Researcher: How does a helical minibinder grip a surface where greasy side chains and small residues lie among acidic ones? It has to cover the nonpolar part without stranding charges at the edges. The target is a DUF1801 domain-containing protein from the Bacteroidota/Chlorobiota group.

Target sequence: MTILDQYLKTIPASHHELVQFLDSVITGAAPMLTSSLKWSNLTYGASKNACAIVTHKNHVNLQFFQGAHLNDPQSLLMGTGKDMRHIKYASVDEIDAEYVAILLHQAISR

Starting binder: EEEDEEMKALLKSLIKSFFEEARELLEEARRDPGDDEESRRKERVAAKQASVAKRLAARFLRRYPGSPEAREVRRIVQEYARV

Modelled complex:
Amino acid sequence: MTILDQYLKTIPASHHELVQFLDSVITGAAPMLTSSLKWSNLTYGASKNACAIVTHKNHVNLQFFQGAHLNDPQSLLMGTGKDMRHIKYASVDEIDAEYVAILLHQAISR
Amino acid sequence: EEEDEEMKALLKSLIKSFFEEARELLEEARRDPGDDEESRRKERVAAKQASVAKRLAARFLRRYPGSPEAREVRRIVQEYARV
């Protein structure tokens, strides 16, 4: 049983498709990252954390731990913390896989 | 320039990964049909991955038609068409 399968068991079935697709984008764009469950979130990292999938009742966030330092010309990153930002998703159709991959590439290059 | 080389590598990686995972999900859904909802989820995700991968491949081939990577991208698309 994969880490993704373990995470899916902890969240509502209504979000499984969205989370599965986000995982596919992350693993496709950054195959060097490994996943783990940290703070009950599906967290991706190598020497340090790069991003995490954070599931809420009505939406799923893709969280970037250093999001404030990424070049985000479409202004998709939200949040007011010092470093952490997120993108909020309610459906698979909202995900721009290429844009997410570009943001993630920046995150792992820092 | 260097940004184009990084973008080509990133797009090719994403295209290949999405097609490979779509194939795997479809194989899993067909091998274990006992859980109708899980099988349908795998099929829906695979279809979306393939759709996105096809659009990324078309964009790649328009942007970088003469690149060495374009040959591999065409091969990957044709391989998936047989799934």
């Amino acid at each position: 049983m994969t880490i993704l399968d373990q995470y899916l068991k902890t969240i509502p079935a209504s979000h499984h498709e969205l989370v599965q697709f986000l995982d596919s984008v992350i693993t496709g764009a950054a195959p060097m990252l490994t996943s783990s469950l940290k703070w009950s979130n599906l967290t991706y990292g190598a020497s340090k954390n790069a991003c995490a999938i954070v599931t809420h009742k009505n939406h799923v966030n893709l969280q970037f731990f250093q999001g404030a330092h990424l070049n985000d010309p479409q202004s998709l990153l939200m949040g007011t913390g010092k470093d952490m930002r997120h993108i909020k998703y309610a459906s698979v159709d909202e995900i721009d896989a290429e844009y997410v991959a570009i943001l993630l590439h920046q995150a792992i290059s820092r | 320039e260097e940004e184009d080389e990084e973008m080509k590598a990133l797009l090719k990686s994403l295209i290949k990964s999405f097609f490979e995972e779509a194939r795997e999900l479809l194989e899993e859904a067909r091998r274990d049909p006992g859980d109708d909802e899980e099988s349908r989820r795998k099929e829906r995700v695979a279809a979306k991955q393939a759709s996105v991968a096809k659009r990324l491949a078309a964009r790649f081939l328009r942007r970088y038609p003469g690149s060495p990577e374009a040959r591999e991208v065409r091969r990957i698309v044709q391989e998936y068409a047989r799934v």

Modeller: All structures and binding changes here come from a computational model judging predicted interfaces, with nothing measured. The binder's first helix lies along the target's Ser24, Gly28, Ala29 and Ile102. Its second covers the target's Phe21 and reaches the acidic Glu17, Asp93 and Glu98. Each candidate edits the reference, the best binder so far, and is compared with it.

Researcher: Take arginine 44 to lysine with arginine 59 to tyrosine. These arginines form salt bridges with the target's Glu17 and Glu98, respectively.

Modeller: Computed binding drops sharply, and no reliable pose emerges. Lysine keeps its charge while tyrosine cannot form a salt bridge, so position 59 is the likelier culprit, though the pair cannot show that.

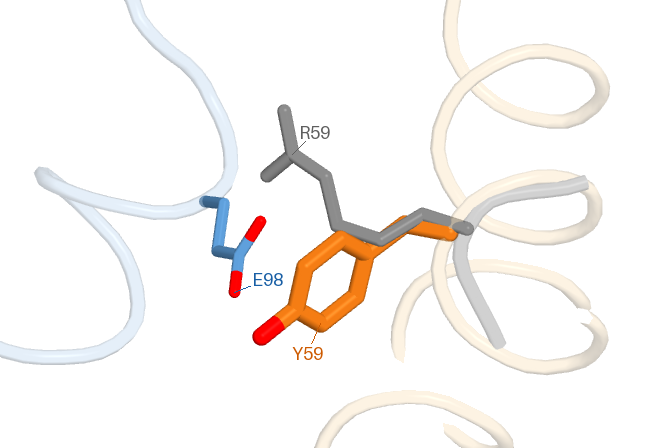
Arginine 59 to tyrosine, overlaid on the reference pose near Glu98, with the old side chain gray, the new one orange and target residues blue. In every panel, a dashed line is a polar contact in that particular model; only those that persist from model to model count as bonds in the text.

Researcher: What about glutamate 6 to serine and glutamate 21 to tyrosine? Glu6 grazes the target's His105, and Glu21 hydrogen-bonds to the target's Ser24.

Modeller: This candidate comes out far behind in the prediction, with its placement uncertain. A rigid ring may fit poorly beside Ser24, but either edit could be responsible.

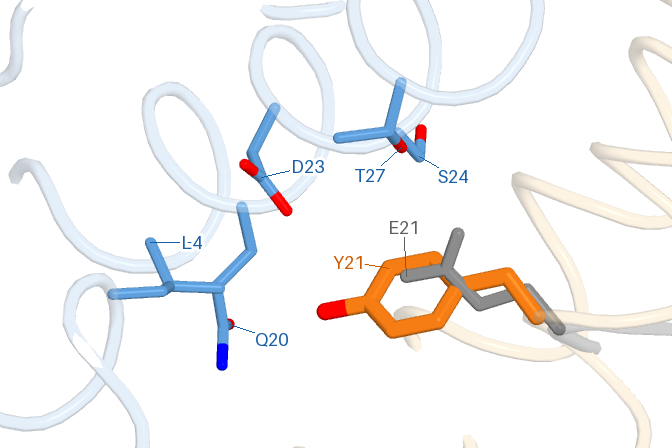
Glutamate 21 to tyrosine near the target's Gln20, Ser24 and Thr27.

Researcher: And lysine 48 to leucine with arginine 63 to asparagine? Lys48 rests on the target's Phe21 and Val92 and pairs with Asp93, while Arg63 pairs with the target's Glu98.

Modeller: Computed binding goes down, and the model settles on no convincing pose. Both edits remove a positive charge facing an acid, which plausibly weakens the attraction.

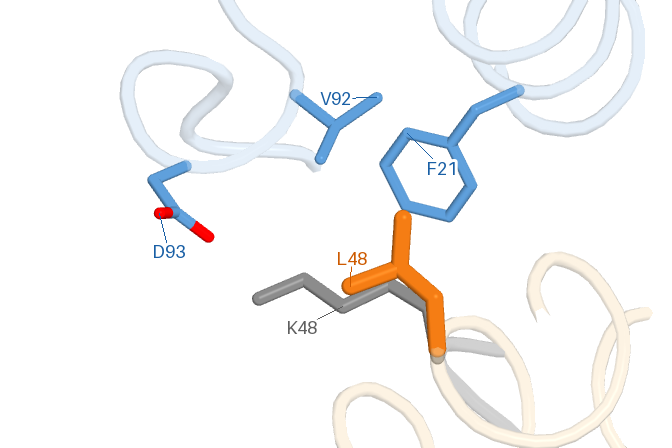
Lysine 48 to leucine beside the target's Phe21, Val92 and Asp93.

Researcher: Leucine 10 to tryptophan? The leucine nestles against the target's Ala29, Ala101 and Ile102.

Modeller: The prediction puts it far behind, without a dependable docking position. The broad, stiff indole ring probably cannot fit where a slimmer chain does.

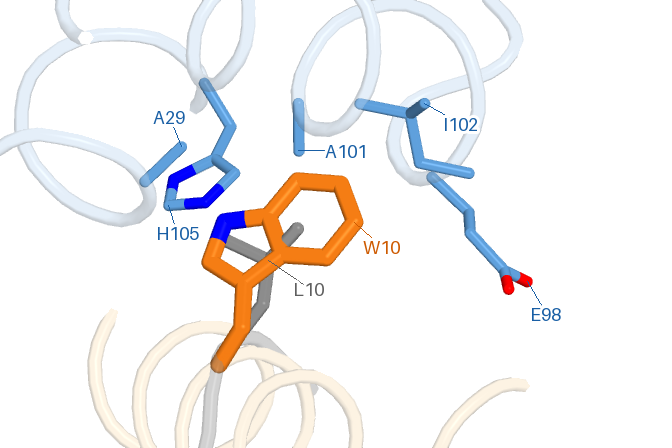
Leucine 10 to tryptophan, overlaid on the reference pose near the target's Ala29, Ala101 and Ile102.

Researcher: How does phenylalanine 18 to serine fare? Its ring touches the target's Phe21, Ser24, Val25 and Ala97.

Modeller: Computed binding falls steeply, and the pose becomes uncertain. A small polar serine would leave that largely nonpolar patch uncovered, which suggests the ring is an anchor.

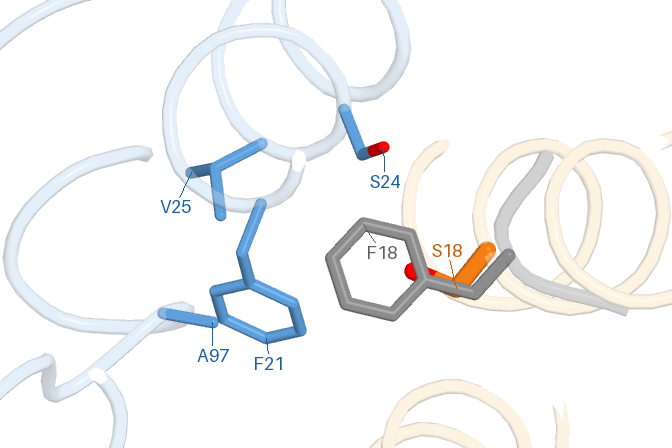
Phenylalanine 18 to serine, overlaid on the reference pose near the target's Phe21, Ser24, Val25 and Ala97.

Researcher: Suppose the edit is leucine 10 to glycine, at the spot facing the target's Ala29, Ala101 and Ile102.

Modeller: It lands far behind in the prediction, with no trustworthy arrangement. Glycine offers no side chain to pack and tends to loosen helices. Taken with tryptophan, this suggests a need for carbon bulk in an adaptable shape.

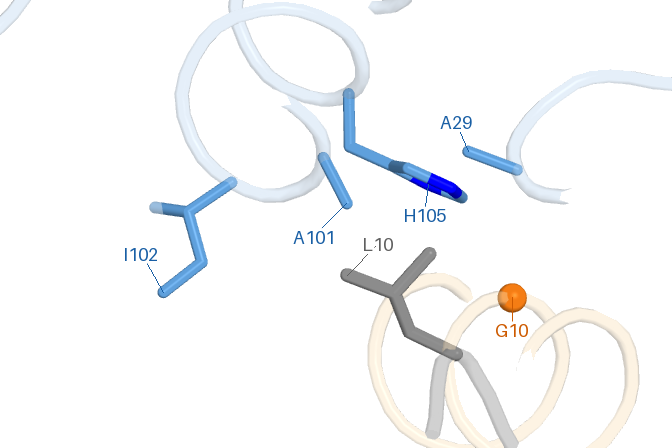
Leucine 10 to glycine near the target's Ala29, Ala101 and Ile102.

Researcher: What of glutamate 21 to lysine? The glutamate lies against the target's Ser24 and hydrogen-bonds to it.

Modeller: Computed binding goes up greatly, and this becomes the reference. Lys21 lies along the target's Ser24 and Gly28 and hydrogen-bonds to Thr27. The binder's Ser17 gains a hydrogen bond to the Gly28 backbone, and its Leu14 and Phe18 gain packing, while Met7 and Leu10 lose some. Lysine's flexible reach, which tyrosine lacks, may reseat the helix, and its charge may suit this acidic target.

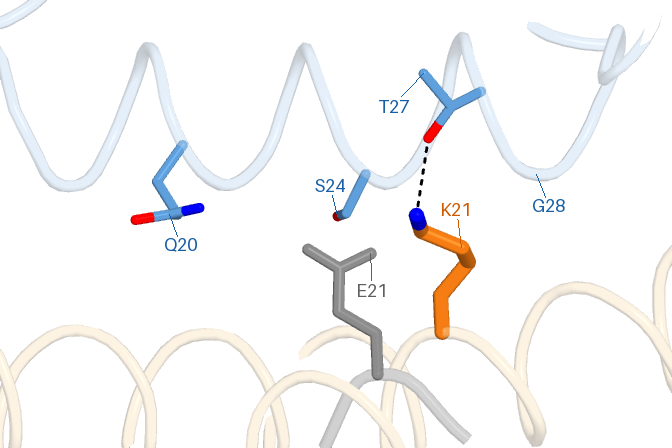
Glutamate 21 to lysine beside the target's Ser24, Thr27 and Gly28.

Researcher: Consider phenylalanine 18 to leucine with valine 45 to leucine. Phe18 now covers the target's Val25, Gly28 and Ala29, and Val45 touches the target's Gln20 and Phe21.

Modeller: The pair comes out behind in the prediction. Leu18 reaches only the target's Ser24, and Leu45 only Gln20. The binder's Met7 and Leu10 regain contacts, but its Leu14 loses packing and Ser17 loses its hydrogen bond. Leucine may be too small to replace the ring, though the edit at 45 could also contribute.

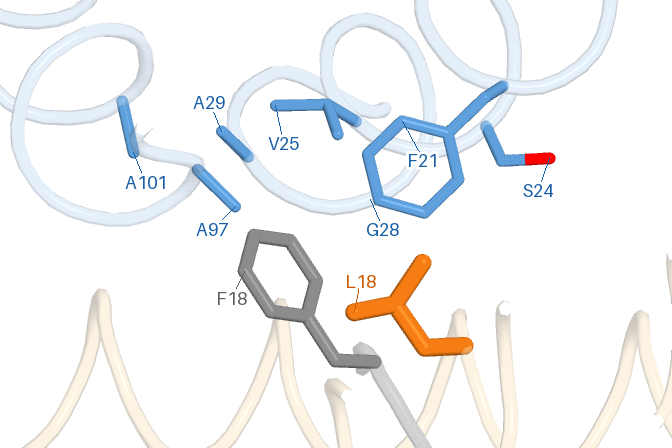
Phenylalanine 18 to leucine near the target's Ser24, Val25, Gly28 and Ala29.

Researcher: And leucine 10 to arginine with glutamine 49 to leucine? Leu10 now leans on the target's His105. Gln49 touches the target's Phe21 and hydrogen-bonds to Ser24.

Modeller: Computed binding rises, so both edits pass into the reference. Arg10 packs against the target's Ile102, Leu49 against Phe21, and the binder's Phe18 trades Ala29 for Ala97. Arginine has a flexible carbon stem, unlike glycine or tryptophan, and leucine plausibly suits an aromatic neighbor better than an amide does. Neither edit can take the credit alone.

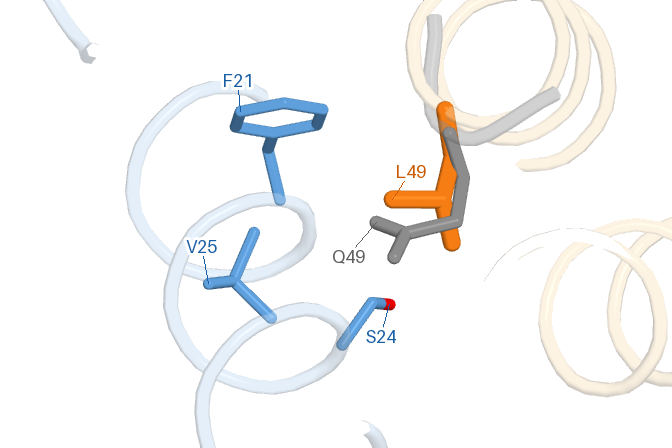
Glutamine 49 to leucine beside the target's Phe21, Ser24 and Val25.

Researcher: What happens with leucine 11 to histidine and leucine 49 to lysine? Leu11 just brushes the target's Glu98, and Leu49 sits on the target's Phe21.

Modeller: That candidate trails badly in the prediction and has no credible pose. Burying a charge against Phe21 could cost more than burying neutral glutamine or leucine, although the histidine may share the blame.

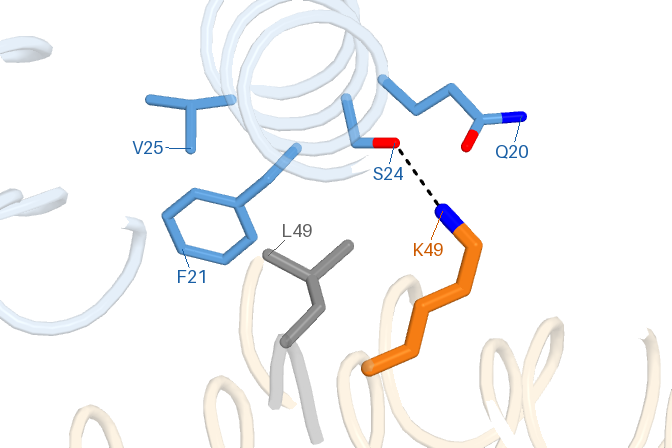
Leucine 49 to lysine near the target's Phe21, Ser24 and Val25.

Researcher: Methionine 7 to leucine? Met7 has no lasting contact with the target in this reference.

Modeller: Computed binding holds about level. Leucine also stays clear of the target, so the interface probably has little to respond to. The reference keeps methionine.

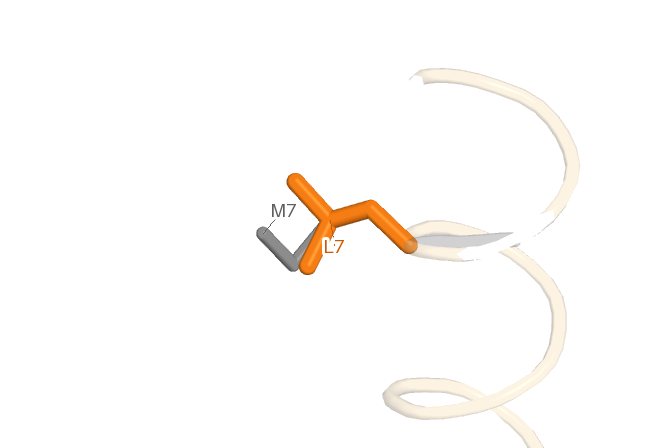
Methionine 7 to leucine, with no target residue close enough to draw.

Researcher: What if methionine 7 to leucine comes with glutamate 24 to alanine? Neither binder residue touches the target consistently.

Modeller: The prediction is essentially a tie, and the reference stands. Leu7 skims the target's Glu98, while Ala24 finds no partner. Both positions appear peripheral.

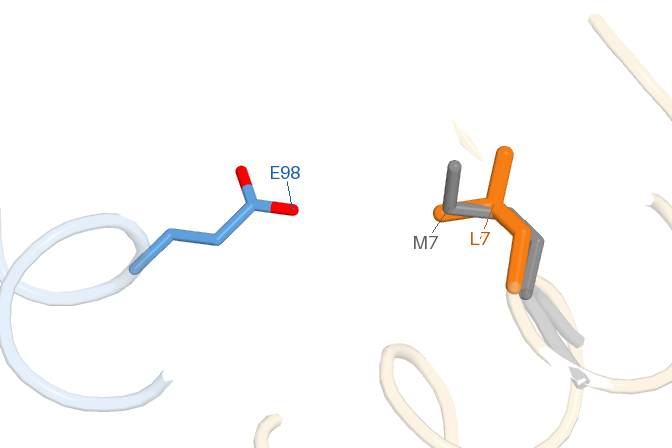
Methionine 7 to leucine near the target's Glu98.

Researcher: How about leucine 14 to threonine? Leu14 fits against the target's Ala29 and Ala101.

Modeller: Down goes the computed binding. Thr14 only grazes the target's Ala101 and His105, and the binder's Arg10 shifts from Ile102 to His105. Alanines are so small that their partner must supply the reach, and threonine is probably too short and polar.

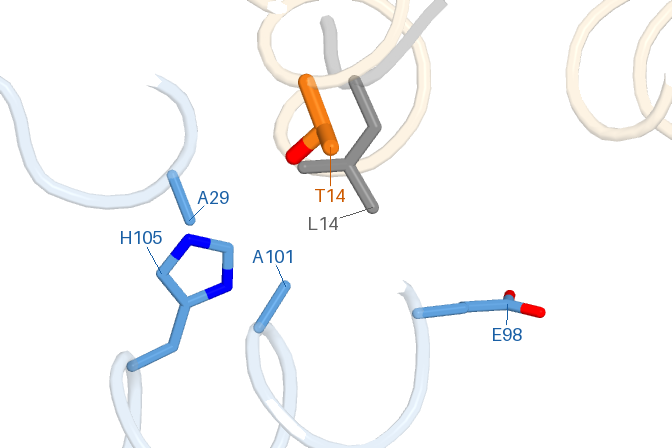
Leucine 14 to threonine near the target's Ala29, Ala101 and His105.

Researcher: Take arginine 44 to serine with arginine 63 to lysine. Arg44 packs and forms a salt bridge with the target's Glu17, while Arg63 no longer has a steady partner.

Modeller: Computed binding is about unchanged, so neither edit is kept. Ser44 hydrogen-bonds to Glu17, Lys63 stays free, and the binder's Lys48 loses its bridge to the target's Asp93. Such charge pairs may add little individually, perhaps because water competes for them.

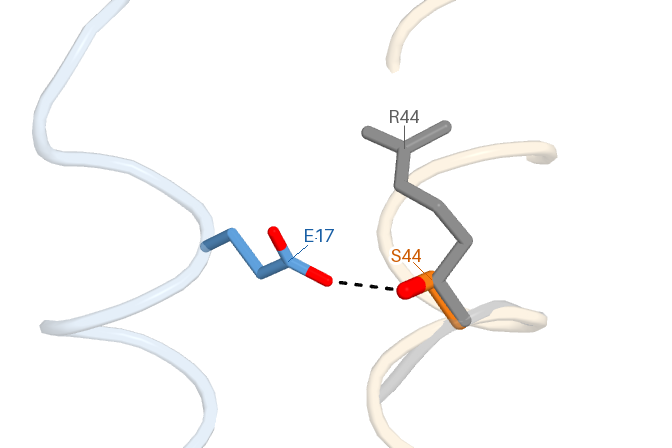
Arginine 44 to serine beside the target's Glu17.

Researcher: And arginine 63 to lysine alone, where the arginine makes no stable target contact?

Modeller: It draws level with the reference in the prediction. Lysine preserves the charge and likewise stays off the target, which probably explains the tie.

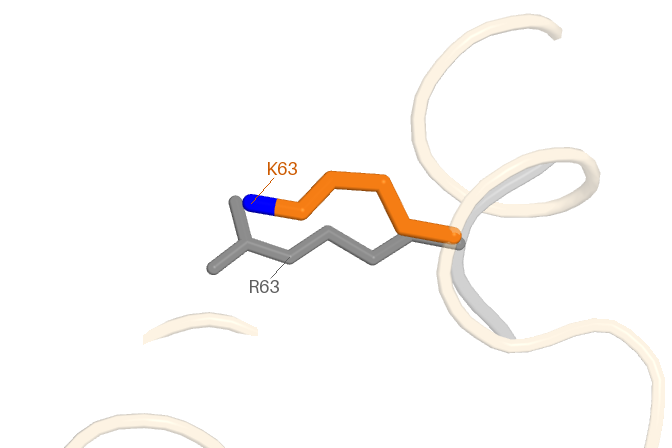
Arginine 63 to lysine, with no target residue within drawing range.

Researcher: Suppose phenylalanine 19 to leucine joins arginine 63 to lysine. Neither old side chain holds on to the target.

Modeller: Computed binding hardly moves, and the reference stays. Neither replacement engages the target. Adjacent residues point different ways around a helix, which likely lets the binder's Phe19 change while its Phe18 is sensitive.

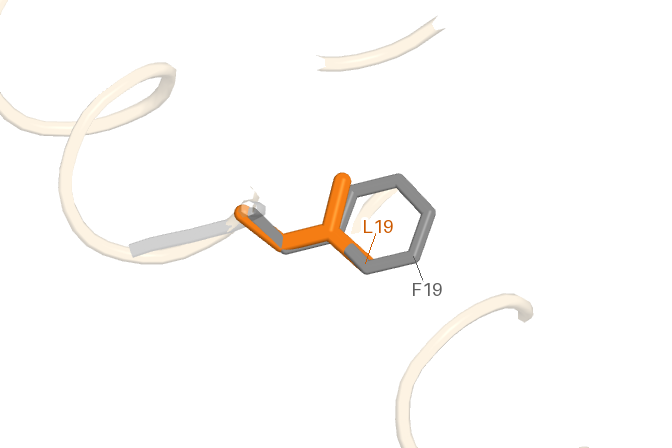
Phenylalanine 19 to leucine, with no target residue near enough to show.

Researcher: What about valine 45 to leucine with arginine 62 to lysine? Val45 meets the target's Gln20 and Phe21, and Arg62 has no regular partner there.

Modeller: This one falls behind in the prediction. Leu45 keeps those contacts and adds the target's Glu17, the binder's Phe18 picks up Ala29, and Lys62 remains free. The contacts do not explain the decline.

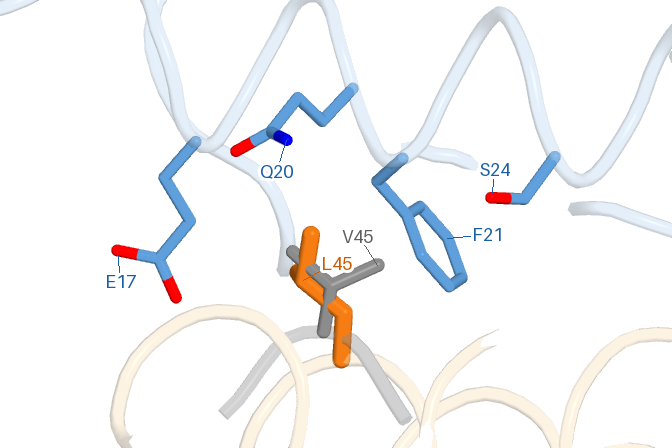
Valine 45 to leucine near the target's Glu17, Gln20 and Phe21.

Researcher: Arginine 44 to serine by itself? That is the arginine bridging to the target's Glu17.

Modeller: The prediction shows no real change, so arginine stays. Serine again hydrogen-bonds to Glu17, which suggests a polar contact is enough here.

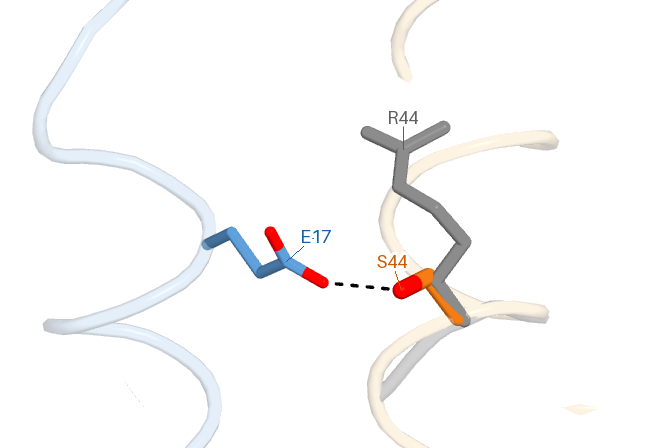
Arginine 44 to serine next to the target's Glu17.

Researcher: And valine 45 to leucine with leucine 56 to valine? Val45 lies against the target's Gln20 and Phe21, and Leu56 against the target's Glu98.

Modeller: Computed binding declines. Leu45 again adds Glu17, and Val56 still touches Glu98, but the binder's Arg10 leaves the target's Ile102 and its Arg41 leaves His16. Every candidate with Leu45 comes out behind, so the longer chain may disturb the fit, though it never appears alone.

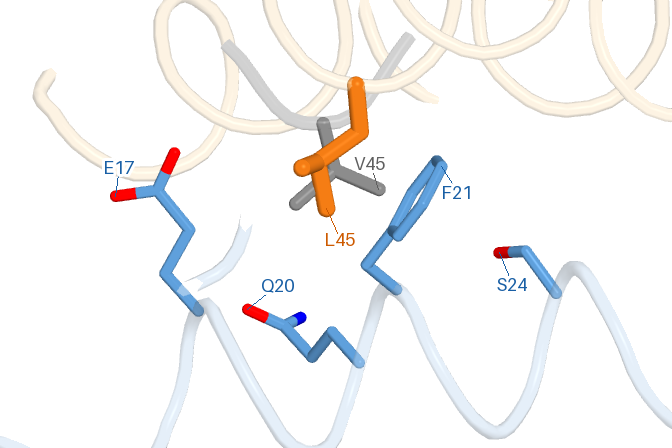
Valine 45 to leucine beside the target's Glu17, Gln20 and Phe21.

Researcher: Which design is best overall?

Modeller: The one carrying glutamate 21 to lysine, leucine 10 to arginine and glutamine 49 to leucine. It is far ahead of the start in the prediction, with a confidently modelled interface.

Final binder: EEEDEEMKARLKSLIKSFFEKARELLEEARRDPGDDEESRRKERVAAKLASVAKRLAARFLRRYPGSPEAREVRRIVQEYARV

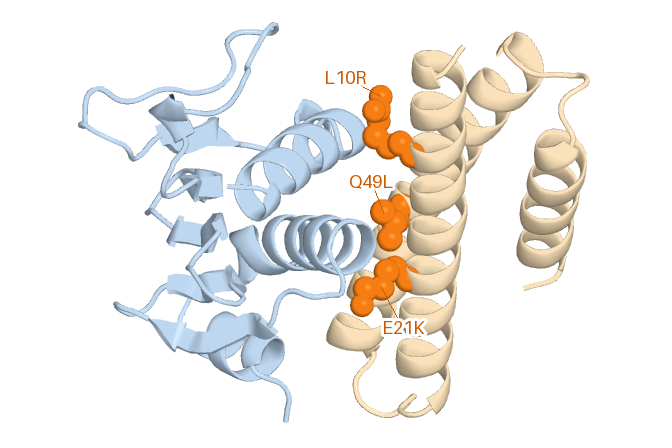
The final complex, with the target pale blue, the binder pale orange and side chains that differ from the start as orange spheres.

Researcher: So what does this target want from a binder?

Modeller: On the first helix, the predictions favor phenylalanine at 18 over the target's Val25, Gly28 and Ala97, and leucine at 14 against its Ala29 and Ala101. Lysine at 21, reaching the target's Thr27, gives the clearest single gain, and the binder's Ser17 hydrogen-bonds to the Gly28 backbone. Position 10 seems to need a flexible chain with some carbon bulk, such as arginine.

On the second helix, they favor compact valine at 45 and leucine at 49 around the target's Phe21. The binder's Lys48 and Arg59 complement the target's Asp93 and Glu98, though the evidence for these four comes only from paired edits. Position 44 accepts serine, and positions 7, 19, 24 and 63 tolerate the substitutions seen on the final design.

The predictions argue against shrinking 14 or 18 and against glycine or tryptophan at 10. Less certainly, they disfavor tyrosine at 21, leucine at 45, a charge at 49, and removing the positive charge at 48 or 59.